The target is eL31, a protein of the large ribosomal subunit, here from an archaeon of the TACK group. The binder is a nanobody, and its site spans several strands, the end of a helix and the neighboring loops.

Target sequence: MSEEESKTRETVEEPIAEEDIVLERIYIVPLWKVRSRGRGLHRTKKAVRFLRQFIARHMKNPNVKISTDVNEELWKDGIRNPPRRIKVRVVLTKDDTVWVLPPKE

Starting nanobody: QVQLVESGGGLVQAGDSLTLSCAASGRTDNIARIGWFRQHPGKEREFVASIYSVGGALYYADSVKGRFTISRDDVKNMVYLQMNSLKPEDTAVYYCAAKVIVEYGGEEKLQDYWGQGTQVTVSS

Predicted starting complex, target first:
């Protein structure tokens, strides 16, 4: 599989036009509290929910869309093993959508 | 709930300046962005200017850039639109508008709130 095809697949949503970007921030979100407080089999599901709530609170916008790439990173080690933290690039667009994307290289 | 009340409209001559004010009340801590729209006779409302609460970014329609300035006073919960170098084509009803975080059916959403509008008329 070519590197260009891999890059295209990593951007599941339409590319965000630079003119539509209102604000771009980097967050390192601590998920370790979810893991230490988790009692059931679905710690990763709780971690995804925590990430969404964290971003919605910090961006003052509930319309949070977690990209496929970030979702895959959260789930890569199964339903019980979310990462202890996750670095994300968060982009607010003019249509009042908050995109949660992987960090740039 | 958020209530928005505009003031400062009126009749001016081309080239004059005018300041519009918007008083916000109620749950103003939930405002995600606030700004101004205008509606020309027989036309749909069009965007004029806005302020995003996160980051404070300001945006203007191309037709008003360089002439209009949006600002806010968080202590008084006021938003202002300073309109300079007014033209007859700026004649419109100006509305204060906000997108506000509200809870509906157990989840949070952005909901639009609008003021009643204030008339600005710019004569030749």
């Amino acid at each position: 599989m070519s590197e260009e095809e891999s890059k295209t697949r990593e951007t599941v949503e339409e590319p965000i036009a630079e003119e539509d970007i209102v604000l771009e921030r980097i967050y390192i979100v601590p998920l370790w509290k979810v893991r230490s407080r988790g009692r059931g089999l679905h710690r990763t599901k709780k971690a995804v929910r925590f990430l969404r709530q964290f971003i919605a609170r910090h961006m003052k916008n509930p319309n949070v869309k977690i990209s496929t790439d970030v979702n895959e990173e959260l789930w890569k080690d199964g339903i019980r093993n979310p990462p202890r933290r996750i670095k994300v690039r968060v982009v607010l667009t003019k249509d009042d959508t908050v995109w949660v994307l992987p960090p740039k290289e | 709930q958020v209530q928005l009340v505009e003031s400062g409209g009126g009749l001016v001559q081309a080239g004059d300046s005018l300041t519009l004010s918007c008083a916000a009340s109620g749950r103003t801590d939930n405002i995600a962005r606030i700004g101004w729209f205008r509606q020309h006779p027989g036309k749909e409302r069009e965007f004029v200017a806005s302020i995003y609460s996160v980051g404070g970014a300001l945006y203007y329609a191309d037709s008003v850039k360089g002439r209009f300035t949006i600002s806010r006073d968080d202590v008084k919960n006021m938003v202002y639109l300073q309109m300079n170098s007014l033209k007859p084509e700026d004649t419109a009803v100006y509305y204060c508008a906000a997108k506000v975080i509200v809870e509906y059916g157990g989840e949070e959403k952005l909901q639009d709130y609008w003021g009643q509008g204030t008339q600005v008329t710019v004569s030749s």

Residues are numbered sequentially along each chain, with no antibody numbering scheme. Every structure and outcome here is computed, and none has been measured in the lab. Each variant is built on the best design so far, the working design, and compared with it.

Q: What do D29N and L110E do together? The binder's D29, in CDR1, grazes target K60, while L110, in CDR3, packs against target P62 and D96.

A: They are predicted to destabilize the complex severely, leaving no reliable binding pose. A glutamate beside the target's acidic D96 is a plausible cause, though the pairing prevents a firm verdict.

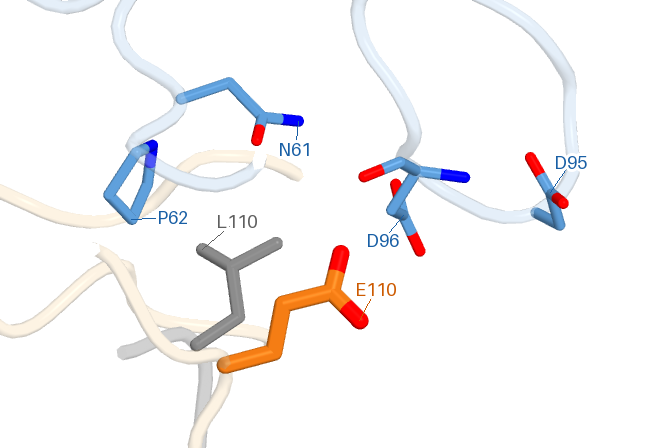
L110E near target P62 and D96, overlaid on the earlier pose, with the old side chain gray, the new one orange and target residues blue. Throughout, dashed lines are the polar contacts of just the one model drawn; the text goes by what most predictions agree on, which may be fewer bonds.

Q: How about R33D with Y52L? In CDR1, R33 forms a salt bridge with target D96. In CDR2, Y52 rests on target V22 and L92 and hydrogen-bonds to the K94 backbone.

A: A large destabilization is predicted, and the nanobody can no longer be placed with confidence. Aspartate would turn attraction to D96 into repulsion, and leucine is smaller than tyrosine and lacks its hydroxyl. Either could be responsible.

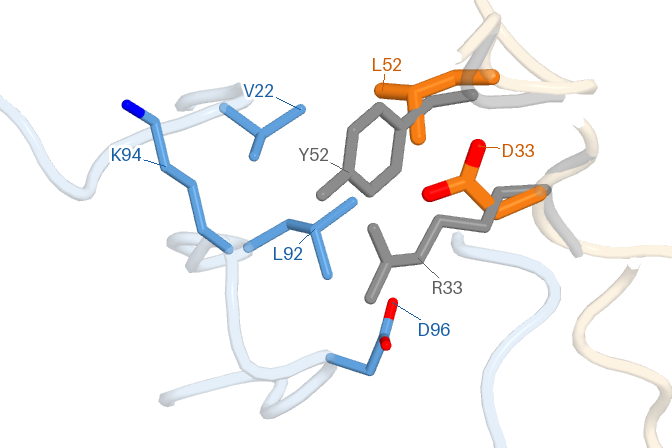
Y52L and R33D overlaid on the earlier pose, with target V22, L92, K94 and D96.

Q: What if A32R is paired with G55E? A32, in CDR1, brushes target K60, and G55, in CDR2, brushes target R25.

A: This variant is also predicted to destabilize the complex greatly, with no dependable pose. Long, charged side chains replace tiny residues, and the arginine may be repelled by K60, but the contacts don't settle the cause.

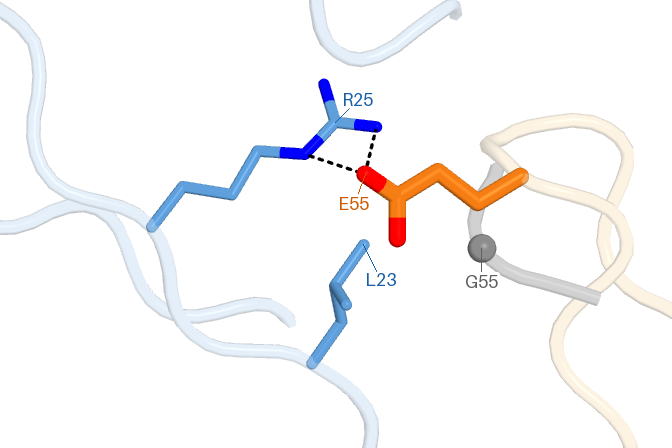
G55E beside target L23 and R25.

Q: What happens with Y52W alone, where tyrosine covers target V22 and L92 and bonds to the K94 backbone?

A: Tryptophan is predicted to stabilize the complex and joins the working design. The backbone hydrogen bond goes, but the ring keeps V22 and L92 and also packs on K94 and D96. Elsewhere, the binder's D29 backbone gains a hydrogen bond to target K60. The broader ring probably covers this partly hydrophobic patch better.

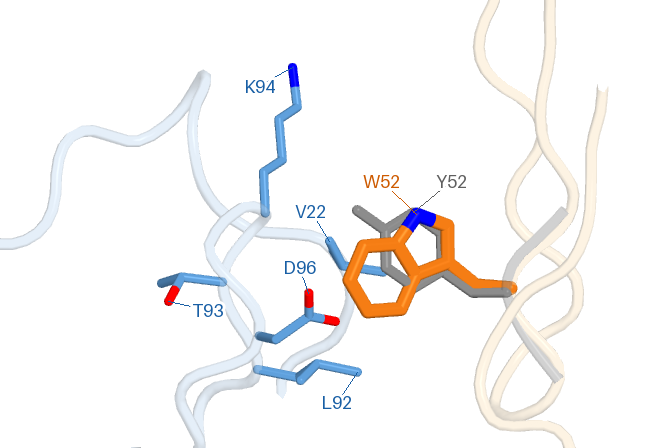
Y52W with target V22, L92, K94 and D96.

Q: What does a methyl group do in G55A, where glycine lightly touches target L23 and R25?

A: It is predicted to destabilize the complex sharply. The pose shifts, and alanine only skims target V22, L23 and L92. New contacts form with target Q53, K60 and N61, but the binder's W52 leaves V22 and K94, and its V54 leaves L23. In this version of the loop, the methyl appears to disturb the surrounding packing.

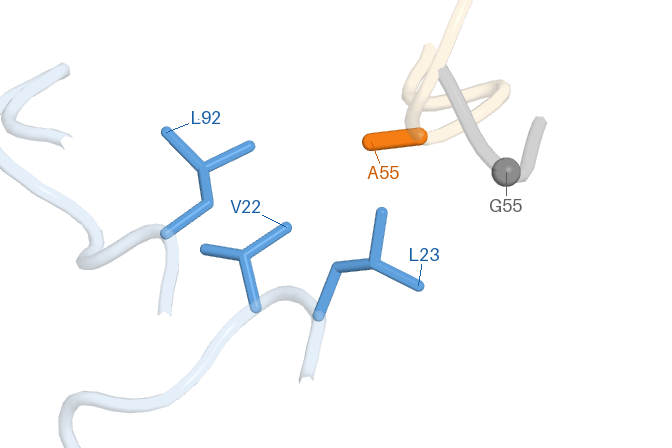
G55A near target V22, L23 and L92.

Q: How does L110I fare, given that leucine lies against target P62 and D96?

A: The prediction is a major destabilization, with no trustworthy pose. Isoleucine is just as hydrophobic but branches closer to the backbone, so shape seems to matter here.

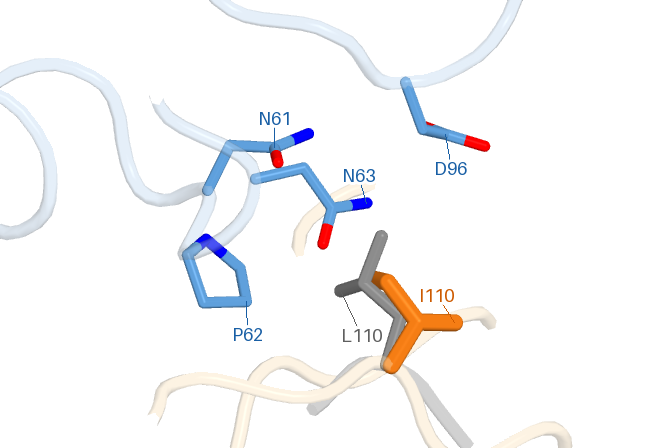
L110I overlaid on the earlier pose, near target P62 and D96.

Q: And D29E, at a residue whose backbone now hydrogen-bonds to target K60?

A: Predicted stability is essentially unchanged, and D29 stays. Glutamate keeps the bond, although the binder's W52 stops packing on target D96. A contact made through the backbone probably depends little on side-chain length.

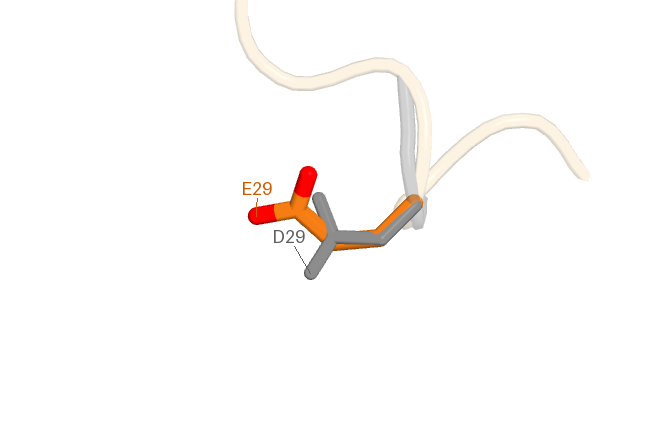
D29E with the old binder overlaid on the new pose, and no target residue near enough to draw.

Q: What comes of V54Y with G55E? V54, in CDR2, packs on target L23, M59 and K60, and G55 sits at the fringe of L23 and R25.

A: The pair is predicted to destabilize the complex. Tyrosine packs on target L23, R25, H58 and M59 and hydrogen-bonds to Y27, while glutamate forms a salt bridge with R25. The binder's R33 and W52 gain hydrogen bonds too, but D29's bond to K60 and W52's packing on D96 disappear. The contacts don't explain the result: a richer-looking interface need not be a better one.

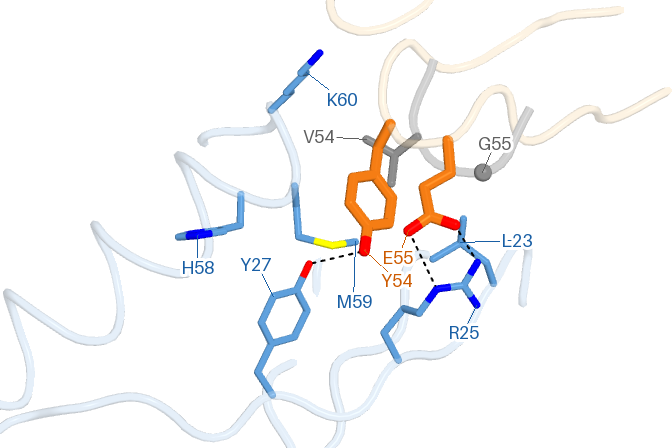
V54Y and G55E with target L23, R25, Y27, H58 and M59.

Q: What about G55A together with G56D? G55 grazes target L23 and R25, and its CDR2 neighbor G56 has no lasting target contact.

A: Together they are predicted to stabilize the complex, and both are kept. A55 now packs on L23, while D56 makes no steady contact. The binder's R33 adds packing on target D96 and a hydrogen bond to the K94 backbone, and W52 trades packing on D96 for a hydrogen bond. D29 and V54 lose their contacts with K60.

Since G55A alone fared poorly on the same design, D56 makes the difference, perhaps by restricting the loop to a shape that accommodates alanine.

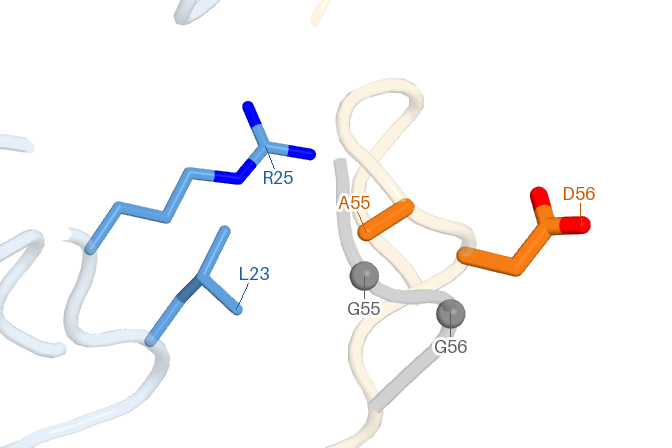
G55A and G56D near target L23 and R25.

Q: What is the effect of R33T, when arginine packs and forms a salt bridge with target D96 and bonds to the K94 backbone?

A: Threonine is predicted to destabilize the complex heavily. It still packs on D96 and hydrogen-bonds to it, but the salt bridge and K94 bond are gone, and the binder's A55 slips off target L23. Arginine's charge and reach both appear to count.

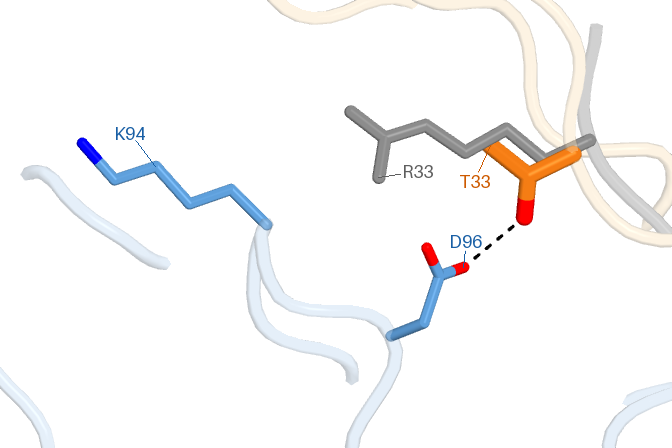
R33T with target K94 and D96.

Q: How do A32S and Y59L play out? A32 is in slight contact with target K60. The binder's Y59, in CDR2, currently packs on target E19 and K94 and bonds to the E19 backbone.

A: This variant is predicted to stabilize the complex and becomes the working design. S32 hydrogen-bonds to the K60 backbone, and L59 keeps K94 while giving up E19. The binder's I101 gains packing on K60, whereas R33 stops packing on D96 and W52 on K94. Serine's new bond is an appealing explanation, but neither substitution is tried alone.

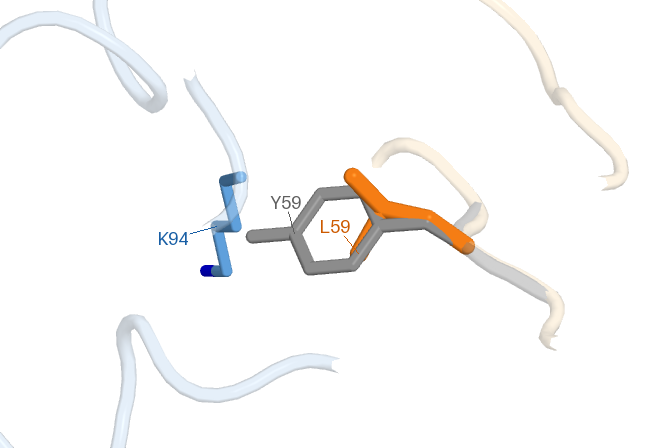
Y59L beside target K94, with the old binder overlaid on the new pose.

Q: What follows from S32P plus L110I? S32 bonds to the target's K60 backbone, and L110 rests on P62 and D96.

A: The complex is predicted to be destabilized. Proline, which cannot donate a hydrogen bond, only brushes K60, and the binder's I101 loses that residue too. Isoleucine keeps P62 but misses D96, consistent with a poorer fit than leucine, although this time a pose survives.

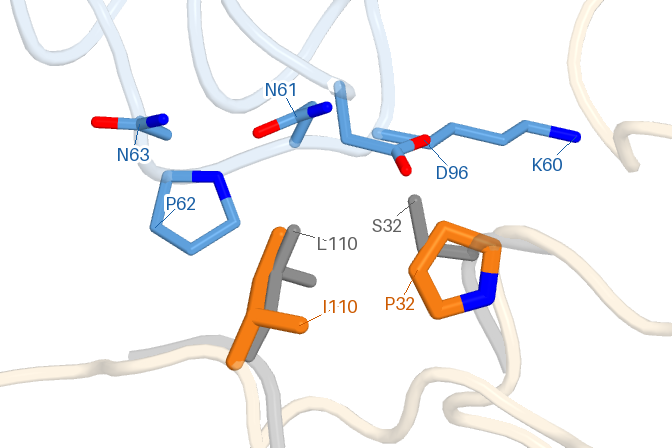
L110I and S32P with target K60, P62 and D96.

Q: What does K109L do, at a CDR3 position that just skims target P62?

A: It makes no real difference to predicted stability, so K109 remains. Leucine skims P62 in the same way, suggesting that this position is too peripheral for added hydrophobicity to help.

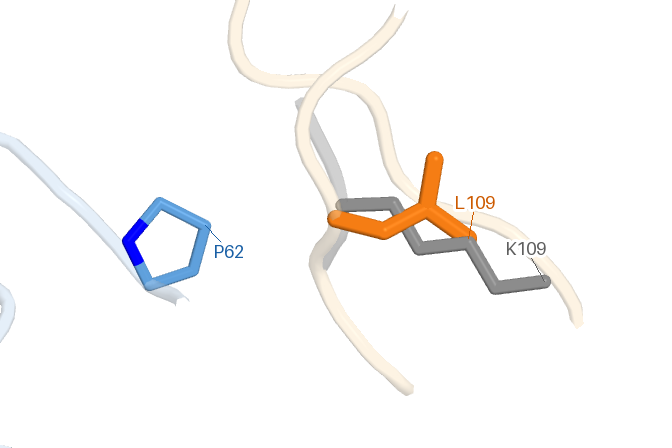
K109L beside target P62.

Q: What about W52K with K99R? W52 covers target V22 and L92 and hydrogen-bonds to D96, and K99, in CDR3, packs on D96.

A: Strong destabilization is predicted, and no convincing pose emerges. Replacing a broad ring with a flexible, charged chain on a hydrophobic patch is the likelier problem, though K99R may contribute.

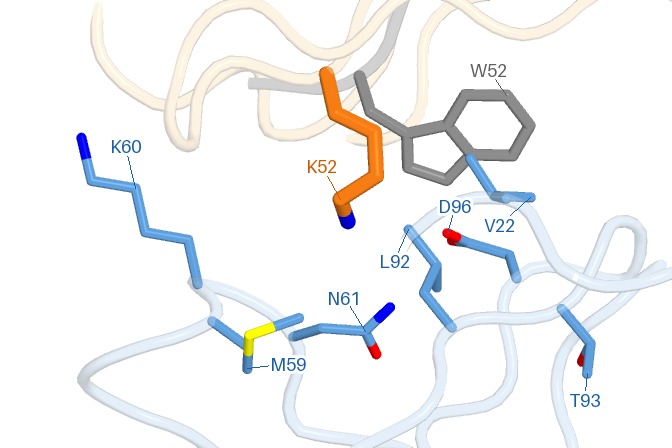
W52K with target V22, L92 and D96.

Q: How does V54L with A55R turn out? V54 packs on target L23 and M59, and A55 on L23.

A: These substitutions are predicted to destabilize the complex. Leucine keeps valine's partners and adds target R25, but arginine finds no steady contact. Lost packing on L23 and a positive charge near R25 could both be to blame.

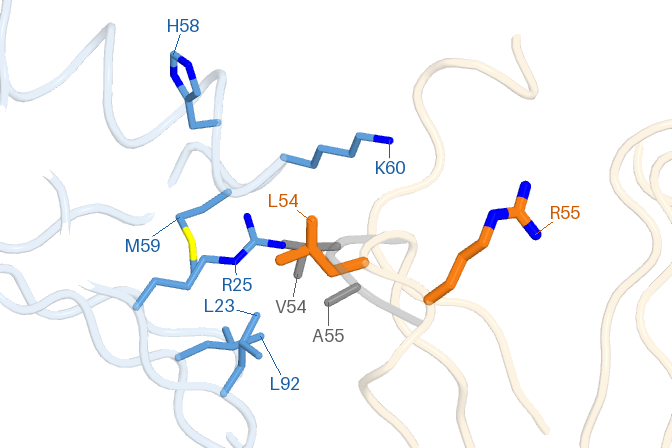
V54L and A55R with target L23, R25 and M59.

Q: And R33V with W52L? R33 holds target D96 and the K94 backbone, while W52 lies on V22 and L92 and bonds to D96.

A: The predicted result is a much destabilized complex. Valine makes no lasting contact, and leucine keeps V22 and L92 without the D96 bond. The binder's L59 moves from K94 to V22, and L110 loses D96. Its K99 gains a salt bridge with D96, which apparently cannot replace the lost polar contacts.

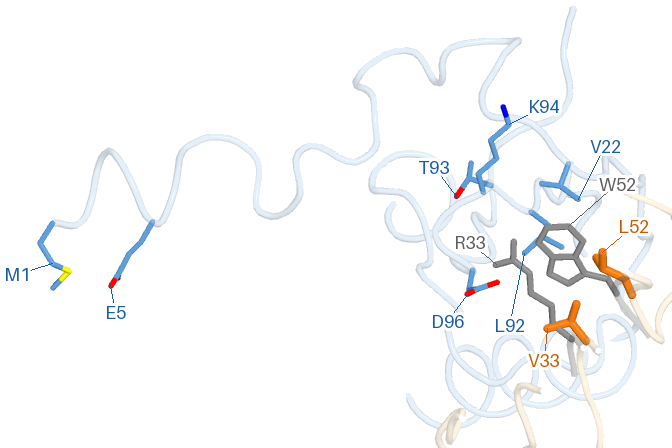
W52L and R33V with target V22, L92, K94 and D96.

Q: What happens when V54F accompanies L110K? V54 sits against target L23 and M59, and L110 against P62 and D96.

A: They are predicted to destabilize the complex drastically, leaving the pose uncertain. Phenylalanine may crowd its spot, and lysine may pack poorly on P62 despite the acid nearby. Their effects can't be separated.

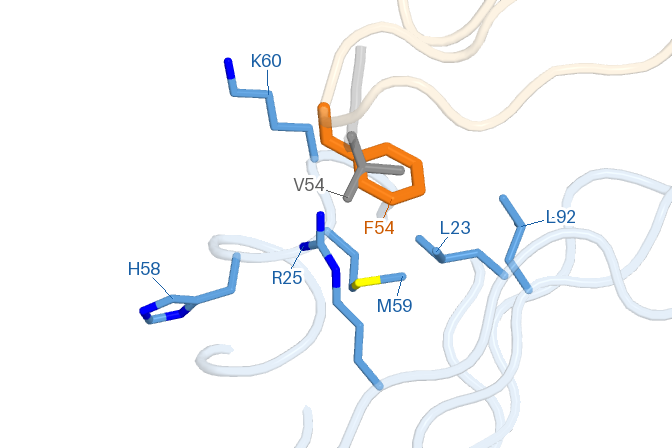
V54F among target L23, R25, H58 and M59.

Q: What do S32D and L110E do, with serine bonded to the target's K60 backbone and leucine packed on P62 and D96?

A: A steep destabilization is predicted, with no credible pose. Aspartate lacks serine's hydroxyl donor, and glutamate again brings negative charge close to D96. Both variants containing L110E lose their pose, which casts suspicion on it without isolating it.

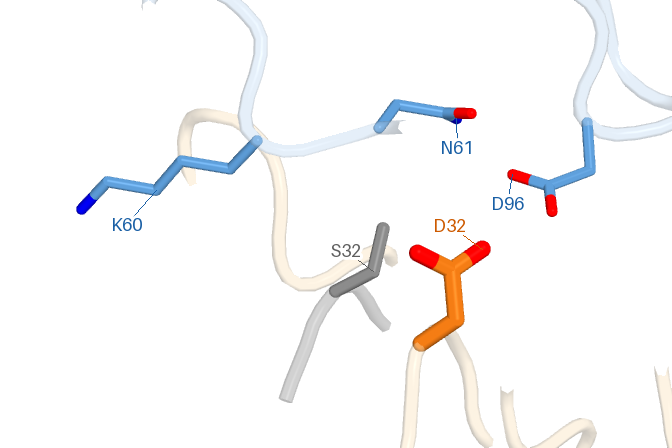
S32D near target K60, N61 and D96.

The best design overall carries A32S, Y52W, G55A, G56D and Y59L. It is predicted to form a far more stable complex than the starting nanobody, with a confidently modelled interface.

Final nanobody: QVQLVESGGGLVQAGDSLTLSCAASGRTDNISRIGWFRQHPGKEREFVASIWSVADALLYADSVKGRFTISRDDVKNMVYLQMNSLKPEDTAVYYCAAKVIVEYGGEEKLQDYWGQGTQVTVSS

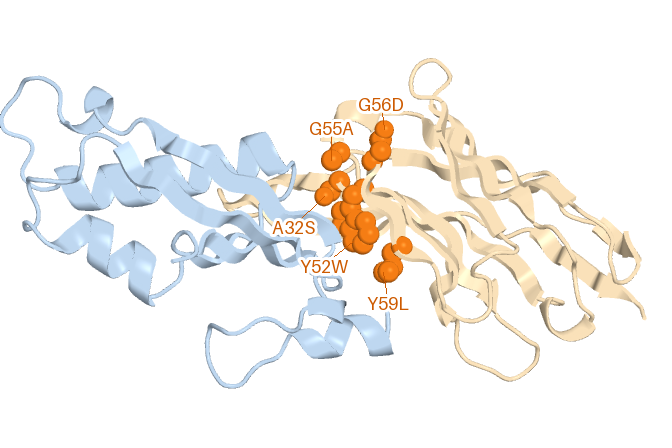
The final complex, with the target pale blue, the binder pale orange and side chains that differ from the start as orange spheres.

For this target, the predictions favor arginine at binder position 33 to reach D96 and the K94 backbone, and tryptophan at 52 to cover V22 and L92 while bonding to D96. They favor leucine at 110 against P62 and D96, supported by K99 on D96, I101 on K60 and P62, and E108 on P62. Compact valine at 54 suits L23 and M59, and alanine at 55 suits L23 when D56 accompanies it. Serine at 32, bonded to the K60 backbone, is favored as a pair with leucine at 59, packed on K94.

Positions 29 and 109 look more tolerant. The predictions argue against removing arginine at 33, shrinking the ring at 52, or putting isoleucine or a charge at 110. Variants with bulkier residues at 54, or charged ones at 32 or 55, also fare worse, though each of those changes comes with a second substitution.